Tuning a minibinder for a CULT domain-containing protein

The target is a CULT domain-containing protein from Alphaproteobacteria.

Target sequence: MFDADQEISTGAETVEKPDDALYCAGCGHLVTRGRWAFAPEGGHTRICANPAGRMFTVICFLEAPGAADRGPPTDAFTWFAGHAWNFAHCRGCGDHLGWRYTSELDPPVFWGLIKDRLSSLPK

Starting binder: QIYLLSKEAFEKIKKIANSGEINDKELDFAFVILYEAMSYSELRKYLSKEDQEKLDKFLESYDEKSEEGRKEMREMLKILISVYKKLEKKQ

A model of the two together, with the target as the first chain:
């Protein structure tokens, strides 16, 4: 999990520590935070193709409180060996944000989210 | 952005939609494609309001272990195929 390198003083312009929030690009719902970034085998960011050849830039997180998983887990076409997945959606608007991955490994759960479906700026 | 299918993937979807049987691997493939494609507004605009409602309801309630779900999958795939045929004409 990466972390901010430096705290910003509040004296000059009342600046808090930089916000690491990541929002649903479609509706602005808070989905996850940079502090929960996670690097599974193959790295934190992976370019993945689904069975139809559609490419996703997938970024991985240990926590995604603004996402909800849907449907039964399956290992069909999994990009992460040893992991089953189901679809992950924005709790605010229901947009498809990526996948929730589960396994008997450590960590037992992580989230692979589609980079262009997240924004560092709220809408 | 438009959710494009390769020629091979589109032919596979057409085979599944018109098959008398759908095995579990075909069902998994079909569901992934249908689900992901229908998350893109650029494709959804080619749907009638009625078809959009049918698809949304199906994706919310889909049960892969149900024979009714397998029958409904074929109908949903035919709707998806019609969307891609409209896209081909515009290209």
């Amino acid at each position: 999990m990466f972390d901010a390198d430096q705290e910003i003083s509040t004296g000059a312009e009342t600046v808090e520590k930089p916000d690491d929030a990541l929002y649903c690009a479609g509706c602005g719902h808070l989905v996850t935070r940079g502090r929960w970034a996670f690097a599974p085998e193959g790295g934190h960011t992976r370019i993945c193709a689904n069975p139809a050849g559609r490419m996703f830039t997938v970024i991985c997180f240990l926590e995604a409180p603004g996402a909800a998983d849907r449907g039964p887990p399956t290992d069909a076409f999994t990009w992460f060996a040893g992991h089953a997945w189901n679809f992950a959606h924005c709790r605010g608007c229901g947009d498809h944000l990526g996948w929730r991955y589960t396994s008997e490994l450590d960590p037992p759960v992580f989230w692979g989210l589609i980079k262009d479906r997240l924004s560092s700026l709220p809408k | 952005q438009i959710y494009l299918l390769s020629k091979e993937a589109f032919e596979k979807i057409k085979k599944i939609a018109n098959s008398g049987e759908i095995n579990d691997k075909e069902l998994d493939f079909a569901f992934v494609i249908l689900y992901e494609a229908m998350s893109y507004s650029e494709l959804r605009k080619y749907l009638s309001k009625e078809d959009q409602e049918k698809l949304d309801k199906f994706l919310e309630s889909y049960d892969e272990k149900s024979e009714e779900g397998r029958k409904e999958m074929r109908e949903m795939l035919k709707i998806l195929i019609s969307v891609y045929k409209k896209l081909e004409k515009k290209q």

Every structure and binding outcome here comes from a computed prediction, and none from a measurement.

Trial 1 makes the binder mutations F29I and Y40F. Phe29 rests on target Pro51, while Tyr40 hydrogen-bonds to target Arg54 and Arg117. Would this variant improve on the starting design?

Prediction: No, a large setback. The model cannot place the binder reliably. Losing the tyrosine hydroxyl or the ring against the proline could be responsible.

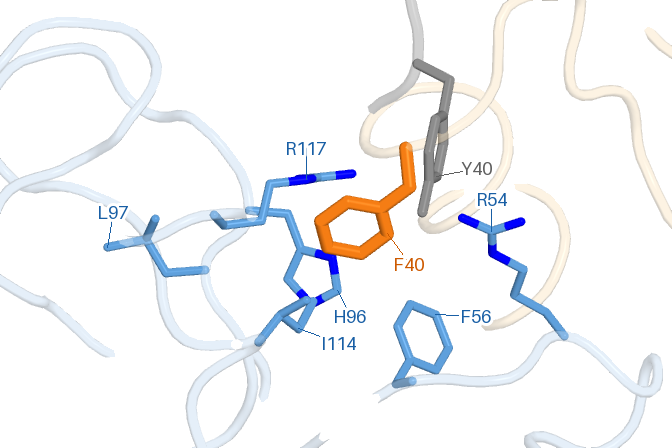
Y40F overlaid on the starting pose near target Arg54, Phe56 and Arg117, with the old side chain gray, the new one orange and target residues blue. In every panel, a dashed line is a polar contact in that particular model; only those that persist from model to model count as bonds in the text.

Trial 2 pairs Y3R with Y40H. Binder Tyr3 hydrogen-bonds to target Asn50, and both tyrosines lean on target Arg54. Is the variant predicted to bind more strongly or more weakly?

Prediction: Much more weakly. No dependable binding arrangement emerges. Arg3 may repel the target arginine, and histidine may be too short to reproduce Tyr40's bonds.

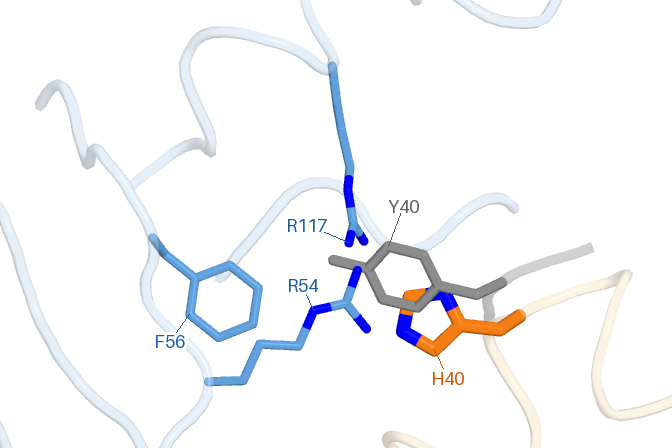
Y40H near target Arg54, Phe56 and Arg117.

Trial 3 tries A9F and E36W. Binder Ala9 touches target Ala52, while Glu36 hydrogen-bonds to target Asn50 and lies against Phe56 and Phe87. Do these mutations improve or spoil predicted binding?

Prediction: They spoil it badly. The binder's position becomes uncertain. Both replacements add bulk, and tryptophan cannot accept hydrogen bonds as a carboxylate does. The starting design remains the running best.

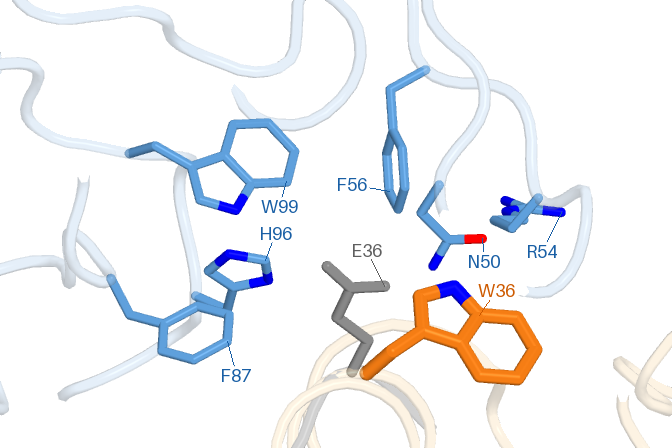
E36W overlaid on the starting pose among target Asn50, Phe56, Phe87 and Trp99.

Trial 4 brings E60D, S61K and E64P, in the binder's fourth helix and the following loop. None of the original residues touches the target consistently. Would swapping in this variant help?

Prediction: Yes, an improvement, and all three carry forward. Asp60 forms a salt bridge with target Arg70. That is a plausible source of the gain, although Lys61 and Pro64 could contribute without touching the target.

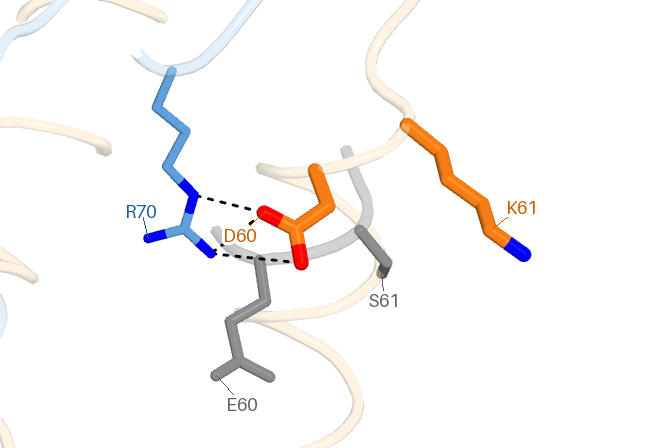
E60D and S61K near target Arg70.

Trial 5 combines V32I and Y62R. Val32, in the binder's second helix, meets target Pro51 and Trp85, while loop residue Tyr62 grazes target Pro72. Is this a stronger or weaker predicted binder than the running best?

Prediction: A stronger one, and both mutations stay. Ile32 additionally reaches target Phe77 and Phe87, while Arg62 still only brushes Pro72. The extra carbon probably fills this hydrophobic patch better.

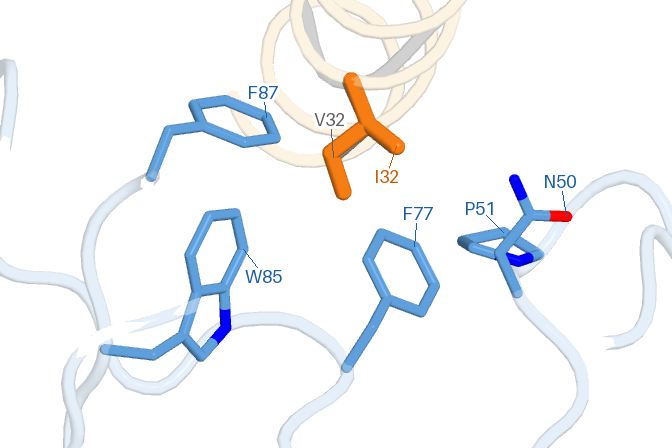
V32I among target Pro51, Phe77, Trp85 and Phe87.

Trial 6 makes I33V and A37E along the same helix. Ile33 sits on target Ala52, and Ala37 has no lasting contact. Does the pair help or hurt predicted binding?

Prediction: It helps, giving a new running best. Val33 touches target Pro51 as well as Ala52, and Glu37 forms a salt bridge with target Arg54. Binder Glu36 also gains hydrogen bonds to target Arg54 and Trp99. The trimmed side chain and new charge pair may together seat the helix better.

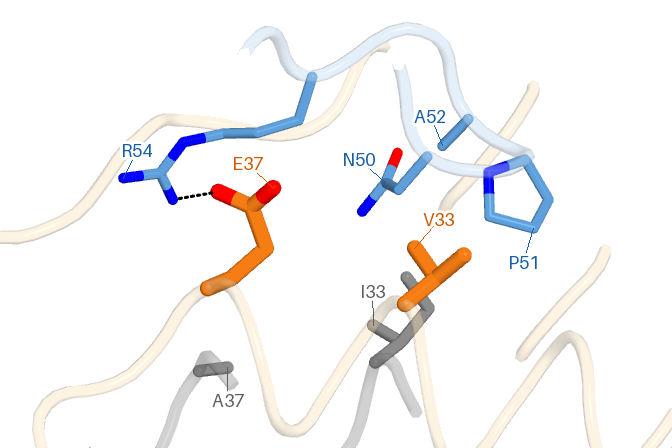
I33V and A37E beside target Pro51, Ala52 and Arg54.

Trial 7 tests E37A and Y40L. Binder Glu37 pairs with target Arg54, while Tyr40 now lies on target Gly94 and makes a backbone hydrogen bond with Asp95. Would this variant be an upgrade?

Prediction: No, a major setback. The salt bridge disappears, Leu40 only skims target Asp95 and Arg117, and binder Val33 loses its contacts. Glu37 may help hold this stretch in place, though Leu40 could share the blame.

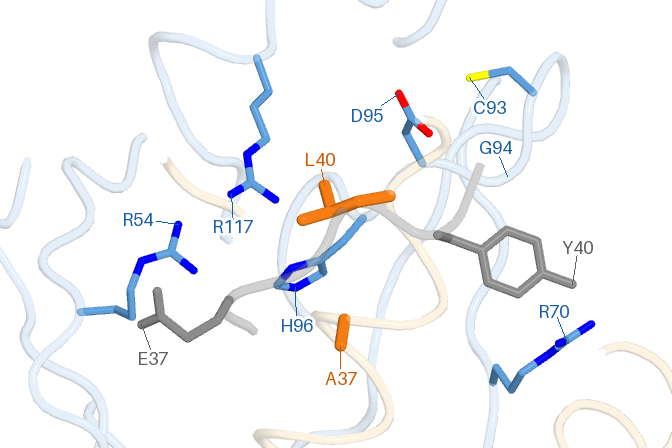
Y40L and E37A near target Arg54, Asp95 and Arg117.

Trial 8 introduces D28E and Y40E. Binder Asp28 touches target Ala76, and Tyr40 sits by target Gly94 and Asp95. Should we expect stronger or weaker binding?

Prediction: Stronger, and both are kept. The longer Glu28 reaches target Thr74 with a hydrogen bond, which may explain the gain. Glu40 lies against target Asp95, hardly an obvious match, but the result suggests position 40 does not need a ring in this design.

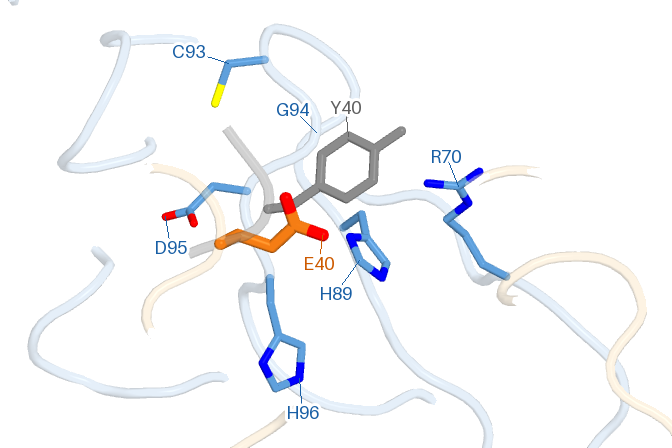
Y40E near target Arg70, Asp95 and His96.

Trial 9 applies Y3H, F29L and E36Y. Binder Tyr3 touches target Arg54, Phe29 covers target Pro51 and Phe77, and Glu36 hydrogen-bonds to target Asn50, Arg54 and Trp99. Does the trio improve or spoil predicted binding?

Prediction: It spoils it severely. The model finds no convincing placement. Replacing the well-connected Glu36 with a ring is a likely cause, though the other mutations cannot be cleared.

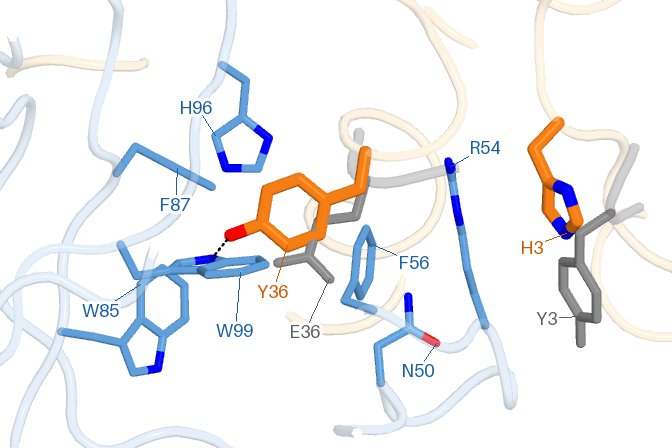
E36Y and Y3H near target Asn50, Arg54 and Trp99.

Trial 10 makes K15E and M38L, in the binder's first helix and the loop after its second. Neither original residue keeps contact with the target. Would this variant beat the running best?

Prediction: No, it is a lateral change, and neither is kept. The replacements also make no steady contact, which probably explains the tie.

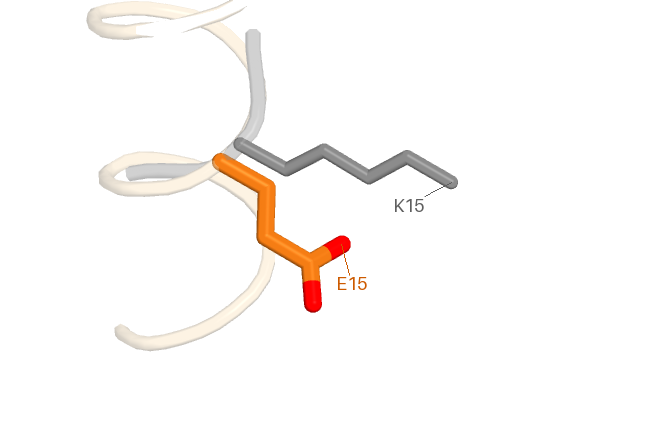
K15E, with no target residue close enough to draw.

Trial 11 groups K25L, I32T and E36W. Binder Lys25 grazes target Phe77, Ile32 nestles against target Phe77 and Trp85, and Glu36 holds its hydrogen bonds. Is the predicted binding stronger or weaker?

Prediction: Far weaker. No trustworthy complex results. Threonine brings a hydroxyl to a greasy patch and tryptophan removes the carboxylate, so either could be costly.

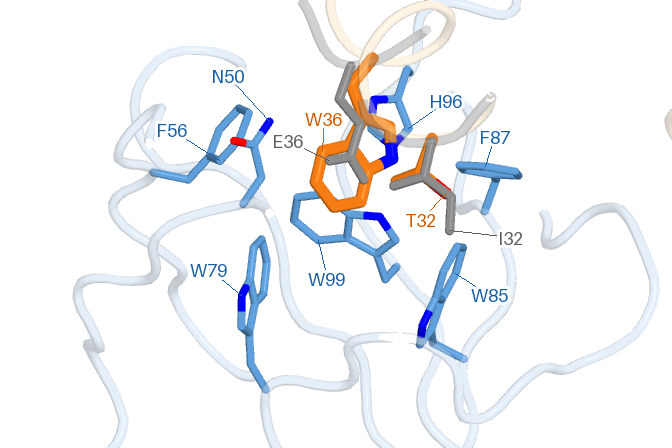
E36W and I32T among target Asn50, Trp85, Phe87 and Trp99.

Trial 12 makes Y35Q, E37A, E42A and K85E. Binder Tyr35 lies on target Phe87 and His89, Glu37 pairs with target Arg54, and the other two have no regular contact. Do these help or harm predicted binding?

Prediction: They harm it greatly. Gln35 touches target Phe87 and His96 but leaves His89, and Ala37 makes no steady contact. The lost ring and salt bridge are the likeliest reasons.

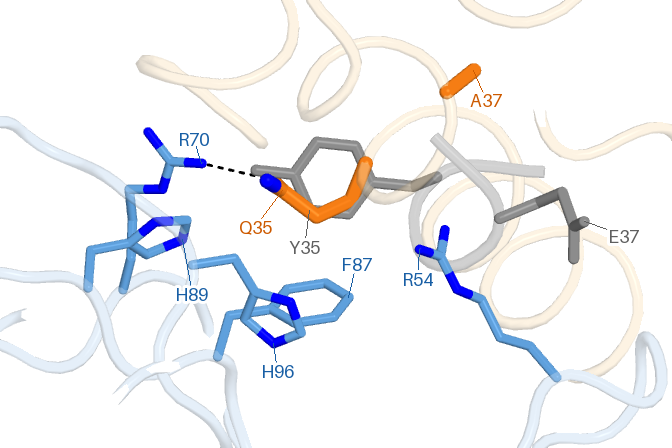
Y35Q and E37A near target Arg54, Phe87, His89 and His96.

Trial 13 combines Q1G, S41E, M73Y and E88K. Of these binder residues, only Ser41 even brushes the target, at Asp95. Would adopting them improve the design?

Prediction: Yes, and all four carry forward. None of the new residues contacts the target steadily, although binder Arg62 gains a hydrogen bond to the backbone of target Arg70. The contacts do not reveal which mutation helps.

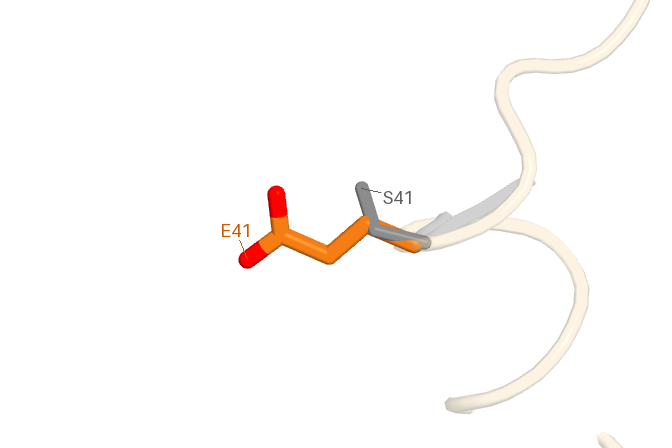
S41E, with no target residue close enough to draw.

Trial 14 tries F31Y, V33I, D56G and D60I. Binder Phe31 touches target Phe87, Val33 touches target Pro51 and Ala52, and both aspartates form salt bridges with target Arg70. Do we expect a stronger binder or a weaker one?

Prediction: A much weaker one. Tyr31 and Ile33 keep the same partners, but both salt bridges vanish. Leaving Arg70 without these acids is the most apparent cost, and glycine may also loosen the fourth helix.

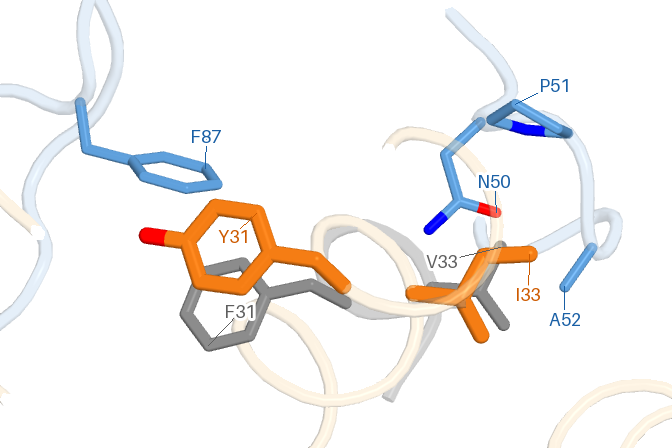
V33I and F31Y near target Pro51, Ala52 and Phe87.

Trial 15 pairs I32W with E37Y. Binder Ile32 contacts target Phe77 and Trp85, and Glu37 bridges to target Arg54. Is predicted binding improved or spoiled?

Prediction: Spoiled, by a wide margin. Trp32 spreads farther, reaching target Asn50, Trp79 and Trp99 among others, while Tyr37 hydrogen-bonds to Arg54's backbone but cannot pair with its charge. The added contact may amount to crowding, or fail to repay the lost salt bridge.

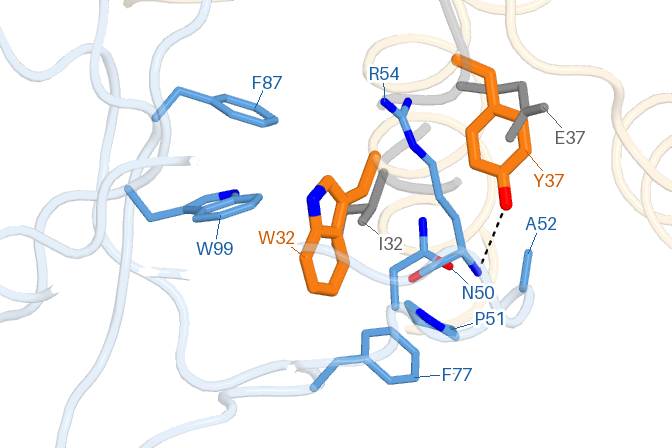
I32W and E37Y among target Asn50, Arg54, Phe77 and Trp99.

Trial 16 makes E36I and L59Y. Binder Glu36 bonds to target Asn50, Arg54 and Trp99, while Leu59 lies against target Arg70 and Phe87. Would this be a step up from the running best?

Prediction: No, a large step down. Ile36 retains the backbone bond with Arg54 but loses the bonds to Asn50 and Trp99, and Tyr59 adds contact with target His89. The site at position 36 seems to need a hydrogen-bond acceptor despite its aromatic lining.

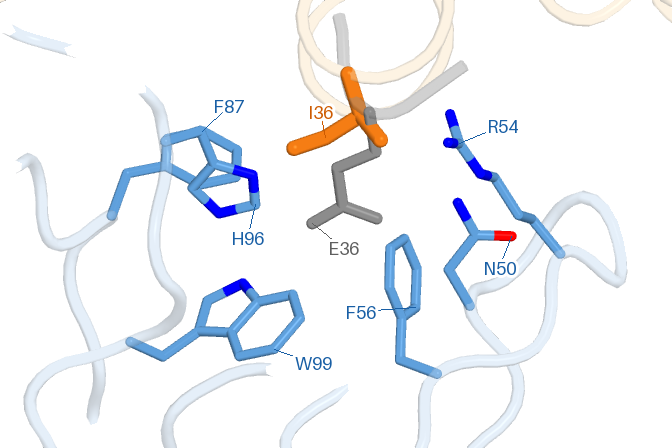
E36I among target Asn50, Arg54, Phe87 and Trp99.

Trial 17 tests V33Y and D60Y. Binder Val33 sits on target Pro51 and Ala52, and Asp60 pairs with target Arg70. Is the variant predicted to be stronger or weaker?

Prediction: Far weaker. Tyr33 keeps the same neighbors, while Tyr60 lies against Arg70 and bonds backbone to backbone with target Gly71. Binder Lys25 and Ile32 lose target Phe77, suggesting that the added bulk shifts the second helix.

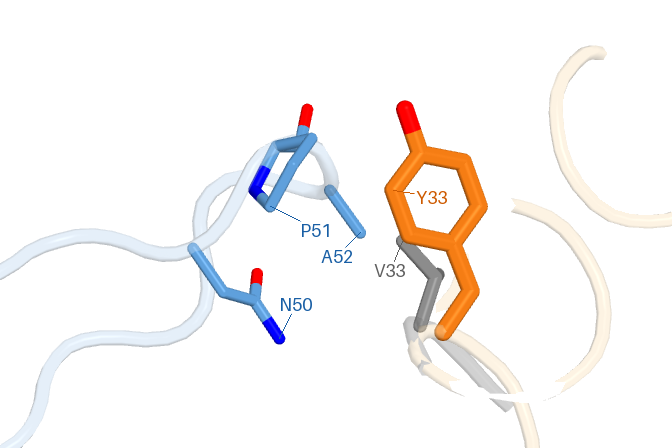
V33Y beside target Asn50, Pro51 and Ala52.

Trial 18 combines K25L and D60N. Binder Lys25 rests on target Phe77, and Asp60 has its salt bridge with target Arg70. Do these improve or spoil predicted binding?

Prediction: Seemingly neither, so the running best stays. Leu25 touches target Ala76 as well as Phe77, and Asn60 hydrogen-bonds to Arg70. A neutral polar partner may suffice while binder Asp56 remains, or the two changes may offset each other.

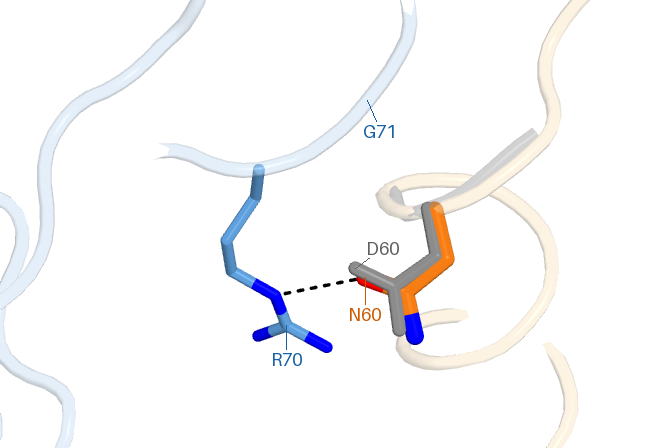
D60N near target Arg70 and Gly71.

The best design overall comes from trial 13 and accumulates the mutations of trials 4, 5, 6, 8 and 13. It is predicted to bind far better than the start, with a confidently modelled interface.

Final binder: GIYLLSKEAFEKIKKIANSGEINDKELEFAFIVLYEEMSEEELRKYLSKEDQEKLDKFLDKRDPKSEEGRKEYREMLKILISVYKKLKKKQ

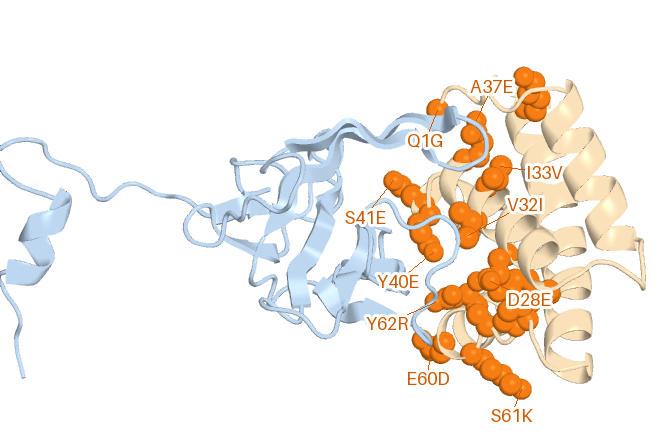
The final complex, with the target pale blue, the binder pale orange and side chains that differ from the start shown as orange spheres.

The predictions favor a binder whose second helix carries most of the interface, though every trial changed several residues and individual credit remains an inference. They favor moderate hydrophobic side chains in its middle: Ile32 against target Phe77 and Trp85, and Val33 against target Pro51 and Ala52. Around these sit the binder's rings, with Phe29 on target Pro51 and Phe77, and Phe31 and Tyr35 on target Phe87.

They also favor well-placed acids. Binder Glu36 hydrogen-bonds to target Asn50 and Trp99, Glu37 pairs with target Arg54, and Glu28 reaches target Thr74. From the fourth helix, Asp56 and Asp60 engage target Arg70 beside binder Leu59, with asparagine apparently tolerable at 60.

The changes to avoid, on these predictions, are large rings at binder positions 32 and 33, aromatic or aliphatic replacements for Glu36, and removal of the acidic partners of target Arg54 and Arg70.